Researcher: How does a small protein grip a surface where greasy isoleucines lie among charged arginines and a glutamate? It has to cover the hydrocarbon without stranding the charges. That is the problem on this bacterial DinB-like domain-containing protein, and we start with a 65-residue minibinder.

Target: MSDLAGLLRRLEDAKGELLSSLDGLGPEEFGWQRDSRSIRRAVEETVDRFNLYFSRYLARALGLPPPPCIVPAQLGSAREAAIAVQIAHRRLGNLLHDLRPEDLSRTVTIEGEGTVGLAALLERAVEQYRRCRDEVLTLRRAREEASGSP

Starting binder: MLKYTVTFYDEDGEVLNQVSFLFLPSDPDLEADSKSSIDDALDIFKENNPDTDYTAEITVEEVDS

The predicted pose of the binder on its target:
Amino acid sequence: MSDLAGLLRRLEDAKGELLSSLDGLGPEEFGWQRDSRSIRRAVEETVDRFNLYFSRYLARALGLPPPPCIVPAQLGSAREAAIAVQIAHRRLGNLLHDLRPEDLSRTVTIEGEGTVGLAALLERAVEQYRRCRDEVLTLRRAREEASGSP
Amino acid sequence: MLKYTVTFYDEDGEVLNQVSFLFLPSDPDLEADSKSSIDDALDIFKENNPDTDYTAEITVEEVDS
Repeated sequence: MSDLAGLLRRLEDAKGELLSSLDGLGPEEFGWQRDSRSIRRAVEETVDRFNLYFSRYLARALGLPPPPCIVPAQLGSAREAAIAVQIAHRRLGNLLHDLRPEDLSRTVTIEGEGTVGLAALLERAVEQYRRCRDEVLTLRRAREEASGSP
Repeated sequence: MLKYTVTFYDEDGEVLNQVSFLFLPSDPDLEADSKSSIDDALDIFKENNPDTDYTAEITVEEVDS
């Protein structure tokens, strides 16, 4: 378990890593599919996970009202995807604004997962960004190989 | 469902970016929730483009699902 400051720094870093992986993507790259996977889908799933899972359960763990309910994302471009990621991150960040170290011990019960700690939720959020970034980079490389580029 | 779209235009009317949000029409806090999402989009775009002259347009349409 990282301390609160370290967790928040890692979360910010992971967001930046994902955003950087989207730099310079054109529409063909963004929507290109292999095995029903695309950068669009990976980022849509990540934005949805933040809006419908992380922010919702974090708010519940803190005893706060849930953020607005956002229906699953439909992203038309890498530029739209970047803004959507930033908005989802900001909503989570608003819940974290006055977080104190003792709050890391708070928990929430999640159907199908049992009792989950606030620190564990934040670790999962960091991992979500990093898995998305890794998939984005993998799909960029796969498209380059499929198009015959060296 | 109600789809709110914020579209950012340059001085020539070309789209710089856009972002959309979906809400249930029955949301008891719809006005506040939609405004919050729109304001977030406006703030983020401004932060990303501090020296860019742009205009923003908000549109709303009813969509199924």

Modeller: The structures are computed, and every effect on binding is a prediction model's judgment of the interface, with nothing measured. Each mutant is compared with the reference, the best design so far.

Researcher: What does p.Phe23Met do, in the binder's second strand?

Modeller: It scores below the starting design. Phe23 only grazes the target's Cys69, while methionine brushes Cys69 and Val71, and binder Leu24 gains contact with Val71. These contacts don't explain the loss.

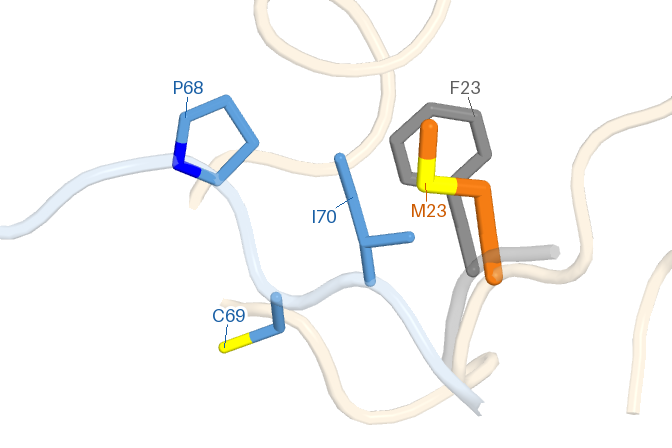
Close-up of p.Phe23Met near target Pro68, Cys69 and Ile70, with the old side chain gray, the new one orange and target residues blue. Throughout, dashed lines are the polar contacts of just the one model drawn; some don't hold up in repeat predictions, and the text doesn't count them.

Researcher: And p.Phe21Met, on the same strand?

Modeller: That is a predicted loss. Phe21 rests against target Ile87, whereas methionine finds no lasting partner, and binder Asp40 loses its salt bridge to target Arg91. A flexible chain may fill this space less well than a ring.

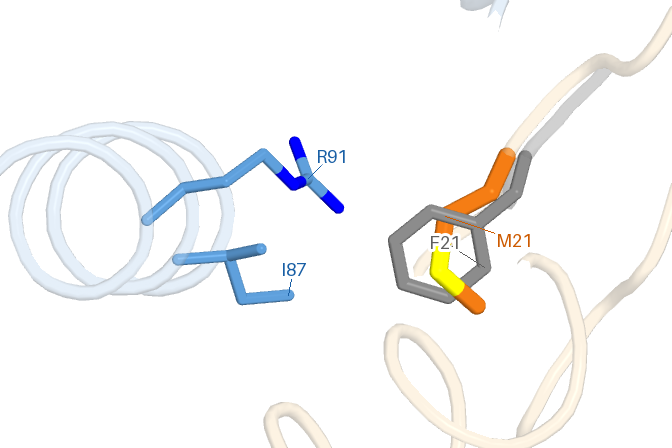
Position 21 in p.Phe21Met, with target Ile87 and Arg91.

Researcher: What about p.Asp43Glu, in the binder's helix?

Modeller: It scores about level, so Asp43 stays. Either acid lies against target Arg90 and pairs with its charge, suggesting that the extra length is tolerated, although binder Asp40 loses its own bridge to Arg90.

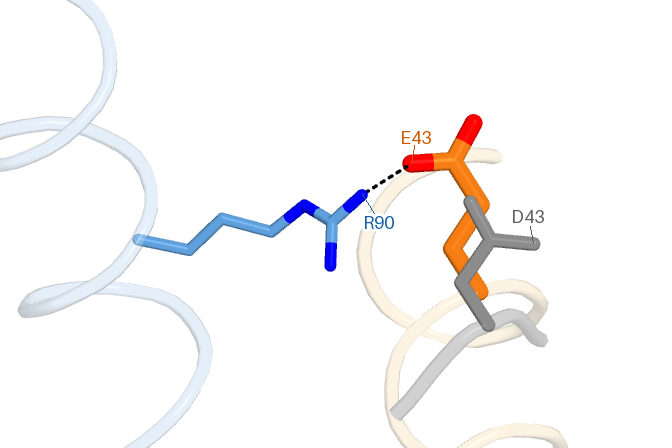
The p.Asp43Glu site beside target Arg90.

Researcher: How does p.Val19Asn fare, in the second strand?

Modeller: The mutant is a poorer predicted binder. Asparagine keeps valine's contacts with target Glu80 and Ile83, and adds a hydrogen bond to the Glu80 backbone. Putting a polar amide against Ile83 may cost more than that bond returns.

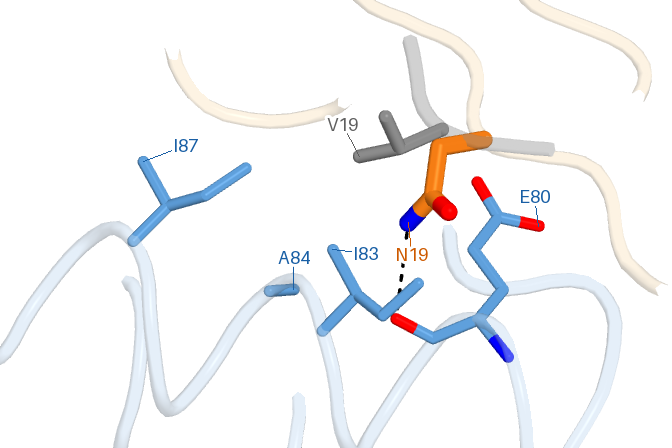
A view of p.Val19Asn with target Glu80, Ile83, Ala84 and Ile87.

Researcher: And p.Asn17Leu, two residues earlier?

Modeller: There is no real predicted change, and Asn17 stays. Leucine gives up asparagine's hydrogen bonds to the backbone of target Arg79 and Glu80, but nestles against both residues and Ile83. Packing perhaps makes up for the missing bonds.

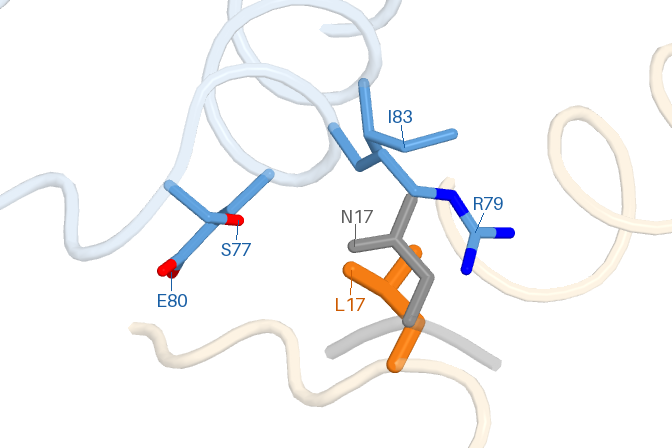
The p.Asn17Leu site with target Ser77, Arg79, Glu80 and Ile83.

Researcher: What happens with p.Gln18Lys, between those positions?

Modeller: It brings a predicted gain and becomes the reference. Gln18 hardly reaches target Glu80, while lysine lies against it. Opposite charges may help, though no salt bridge appears. Binder Ile44 and Phe45 also gain contact with target Ile83, as Asn17 leaves it and Asp40 loses its bridge to Arg90.

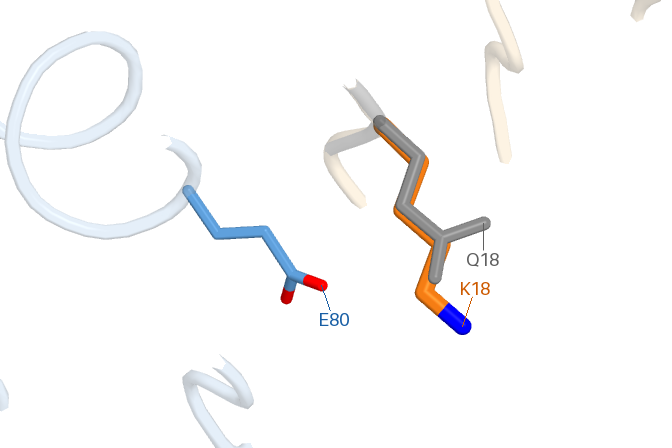
Position 18 in p.Gln18Lys, beside target Glu80.

Researcher: With Lys18 in place, what does p.Phe21His do?

Modeller: It scores about the same, so Phe21 is retained. Histidine's ring keeps the contact with target Ile87 and adds Ile70, while binder Ser37 loses its hydrogen bond to target Arg91. Those shifts may cancel.

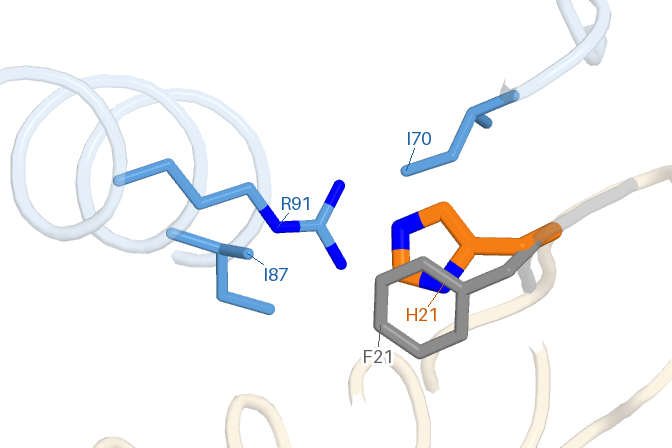
Close-up of p.Phe21His with target Ile70, Ile87 and Arg91.

Researcher: And p.Asn48Asp, in the helix?

Modeller: By the model, it is far less likely to bind. Both side chains hydrogen-bond to target Gln86, and binder Asp40 even regains its bridge to Arg90, so the contacts don't account for it. Another negative charge on an already acidic helix could be the cost.

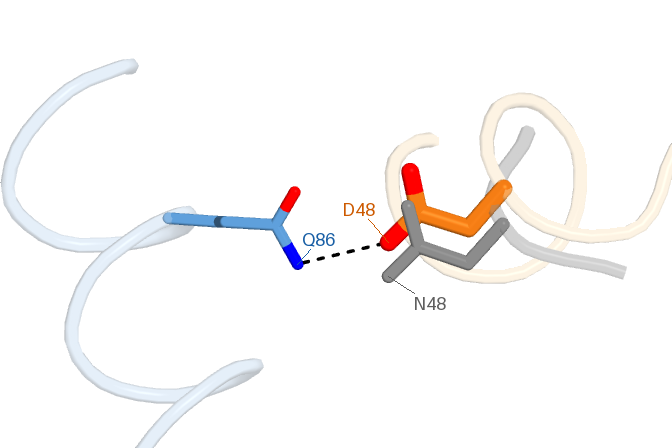
The p.Asn48Asp site facing target Gln86.

Researcher: What comes of p.Ala41Val, also in the helix?

Modeller: It scores above the reference and is carried forward. Alanine barely reaches target Ile83 and Ile87, whereas the larger valine sits against Ile87, plausibly filling a hydrophobic gap. The strand's contacts shift too: binder Val19 and Ser20 engage target Glu80, Ser20 through a backbone hydrogen bond, and Lys18 lets go of it.

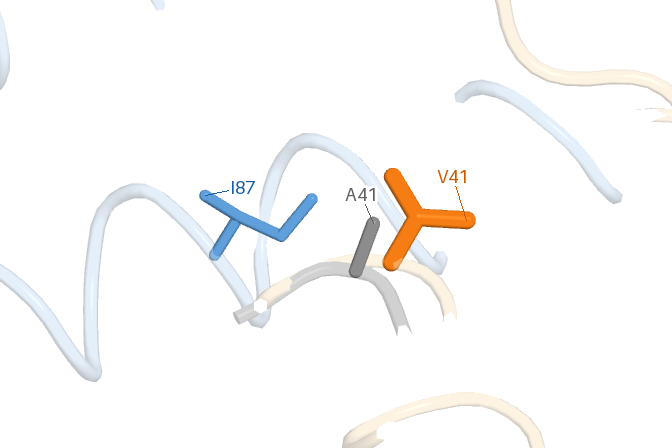
A view of p.Ala41Val with target Ile87.

Researcher: How about p.Glu47Tyr, further along the helix?

Modeller: The predicted loss is large. Glu47 forms a salt bridge with target Arg90, and with tyrosine the model cannot place the binder reliably. Losing the charge, adding a bulky ring, or both could be responsible.

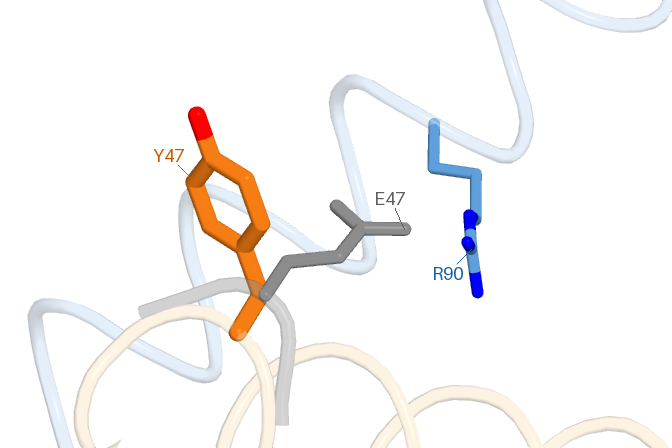
Position 47 in p.Glu47Tyr, with target Arg90.

Researcher: And p.Leu22Val, back on the strand?

Modeller: It scores far below the reference. Leucine lies against Val71 and Gln74 in a target loop. Valine loses that packing, though its backbone hydrogen-bonds to the backbone of Val71. Binder Met1 also leaves Val71, and Asp40 loses its bridge to Arg91. Leucine's longer reach seems to matter.

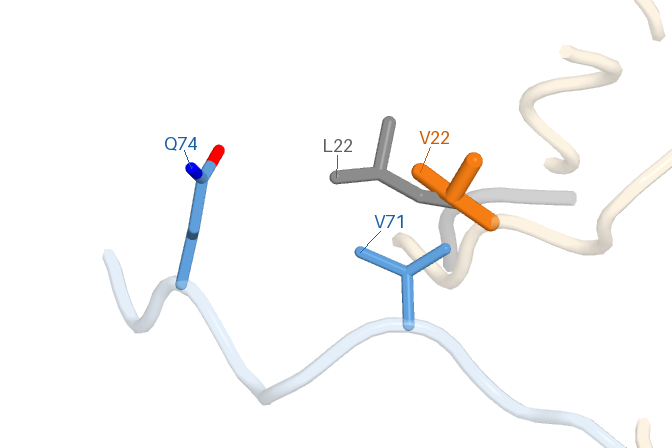
The p.Leu22Val site with target Val71 and Gln74.

Researcher: What does p.Ser37Trp do in the helix?

Modeller: This mutant is a better predicted binder and takes over as the reference. Ser37 hydrogen-bonds to target Arg91, while tryptophan only skims Ile87 and Arg91, and binder Ser36 picks up a hydrogen bond to Arg91. That handover may offset the lost bond, but the contacts leave the gain unexplained.

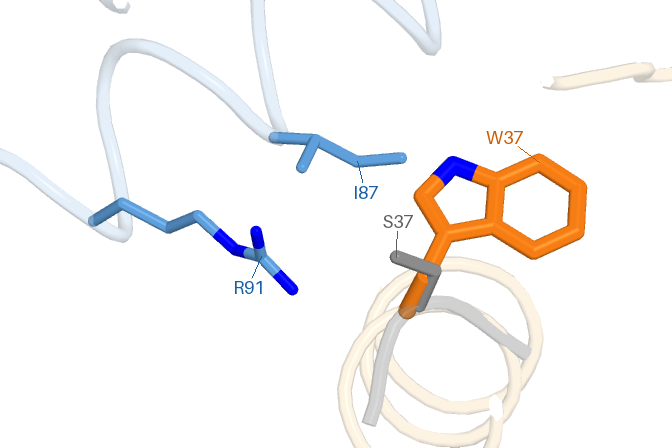
Close-up of p.Ser37Trp with target Ile87 and Arg91.

Researcher: And p.Ile44Asn, on the same helix?

Modeller: It is much less likely to bind, by the model. Ile44 fits among target Ile83, Gln86, Ile87 and Arg90, and asparagine leaves no trustworthy binding arrangement. A polar amide probably cannot replace hydrocarbon in the middle of this patch.

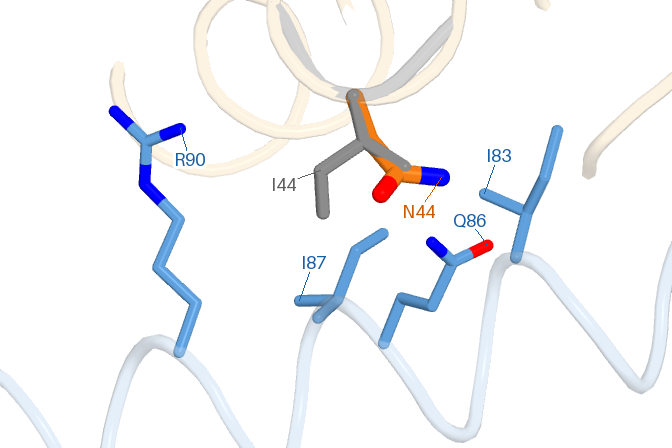
The p.Ile44Asn mutant overlaid on the reference pose, with target Ile83, Gln86, Ile87 and Arg90.

Researcher: What about p.Leu24Ile, in the loop after the strand?

Modeller: The prediction is essentially unchanged, so Leu24 stays. Leucine brushes target Cys69 and Val71, and isoleucine settles more closely on Val71. This edge position appears to accept either shape.

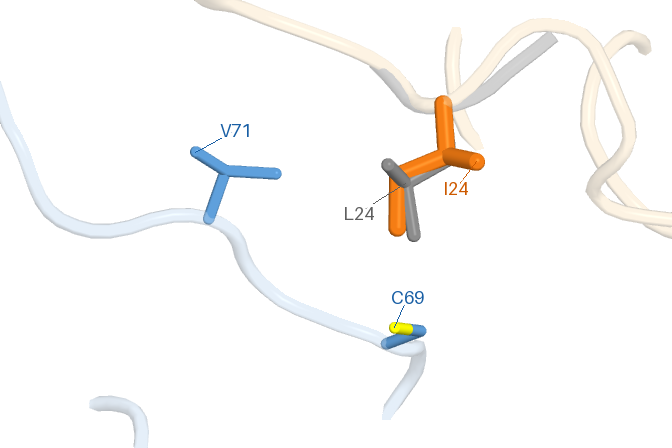
Position 24 in p.Leu24Ile, near target Cys69 and Val71.

Researcher: How does p.Phe21His fare now that Val41 and Trp37 are present?

Modeller: This time it is a predicted gain, and it joins the reference. Here Phe21 contacts target Ile70 rather than Ile87, and histidine merely grazes Val71, which doesn't explain the improvement. The smaller ring may suit its bulkier new neighbours. A mutation's effect can depend on its background.

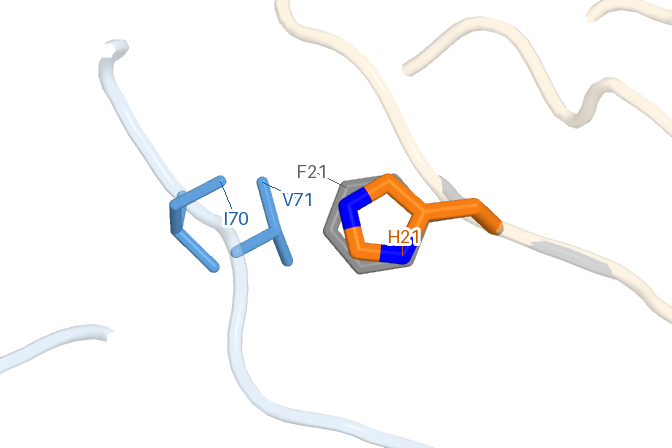
A view of p.Phe21His with target Ile70 and Val71.

Researcher: And p.Val19Thr, on the strand?

Modeller: It scores below the reference. Threonine resembles valine in shape and still meets target Glu80, but loses Ile83. Binder Leu16 and Asn17 also lose their hydrogen bonds to target Arg79. As with asparagine, a polar group seems ill suited beside Ile83.

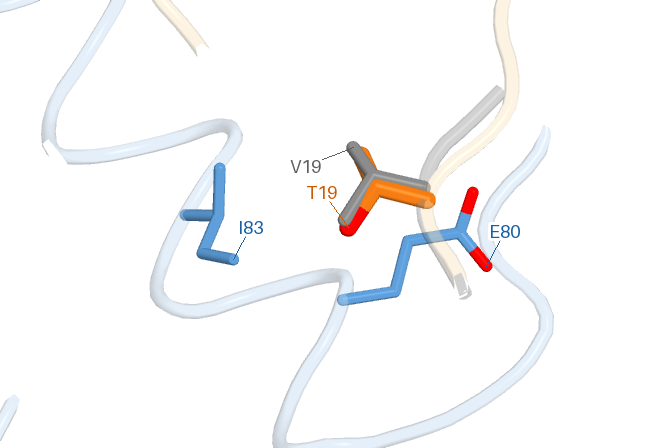
The p.Val19Thr site with target Glu80 and Ile83.

Researcher: Which design comes out best overall?

Modeller: It is p.Gln18Lys + p.Phe21His + p.Ser37Trp + p.Ala41Val, which scores far above the start and has a confidently predicted interface.

Final binder: MLKYTVTFYDEDGEVLNKVSHLFLPSDPDLEADSKSWIDDVLDIFKENNPDTDYTAEITVEEVDS

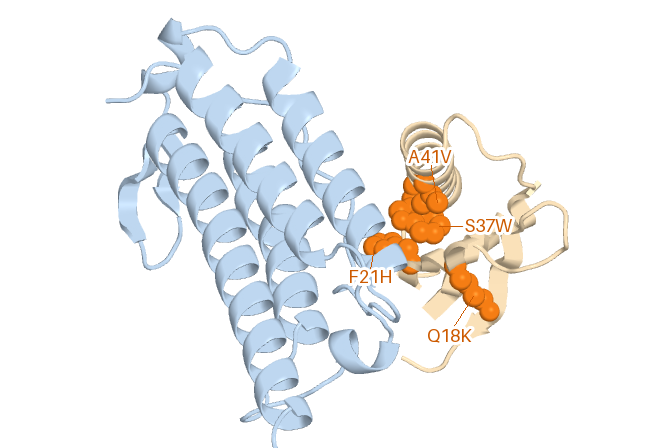
The whole final complex, with the target pale blue, the binder pale orange and side chains that differ from the start as orange spheres.

Researcher: So what does this target want from a binder?

Modeller: The predictions favor hydrophobic cover for target Ile83 and Ile87, supplied by binder Val19, Ile44 and Phe45, with Leu22 reaching the loop at Val71. Around that core, they favor acids at binder positions 40, 43 and 47 facing target Arg90 and Arg91, and neutral Asn48 at Gln86. Binder Leu16, Asn17 and Ser20 hydrogen-bond along target Arg79 and Glu80, though position 17 also tolerates leucine.

Lys18, His21, Trp37 and Val41 are favored in this setting, yet none makes a steady target contact in the final model, so they may act indirectly. The changes to avoid are polar side chains at 19 or 44, a shorter one at 22, tyrosine at 47, aspartate at 48, and methionine at 21 or 23.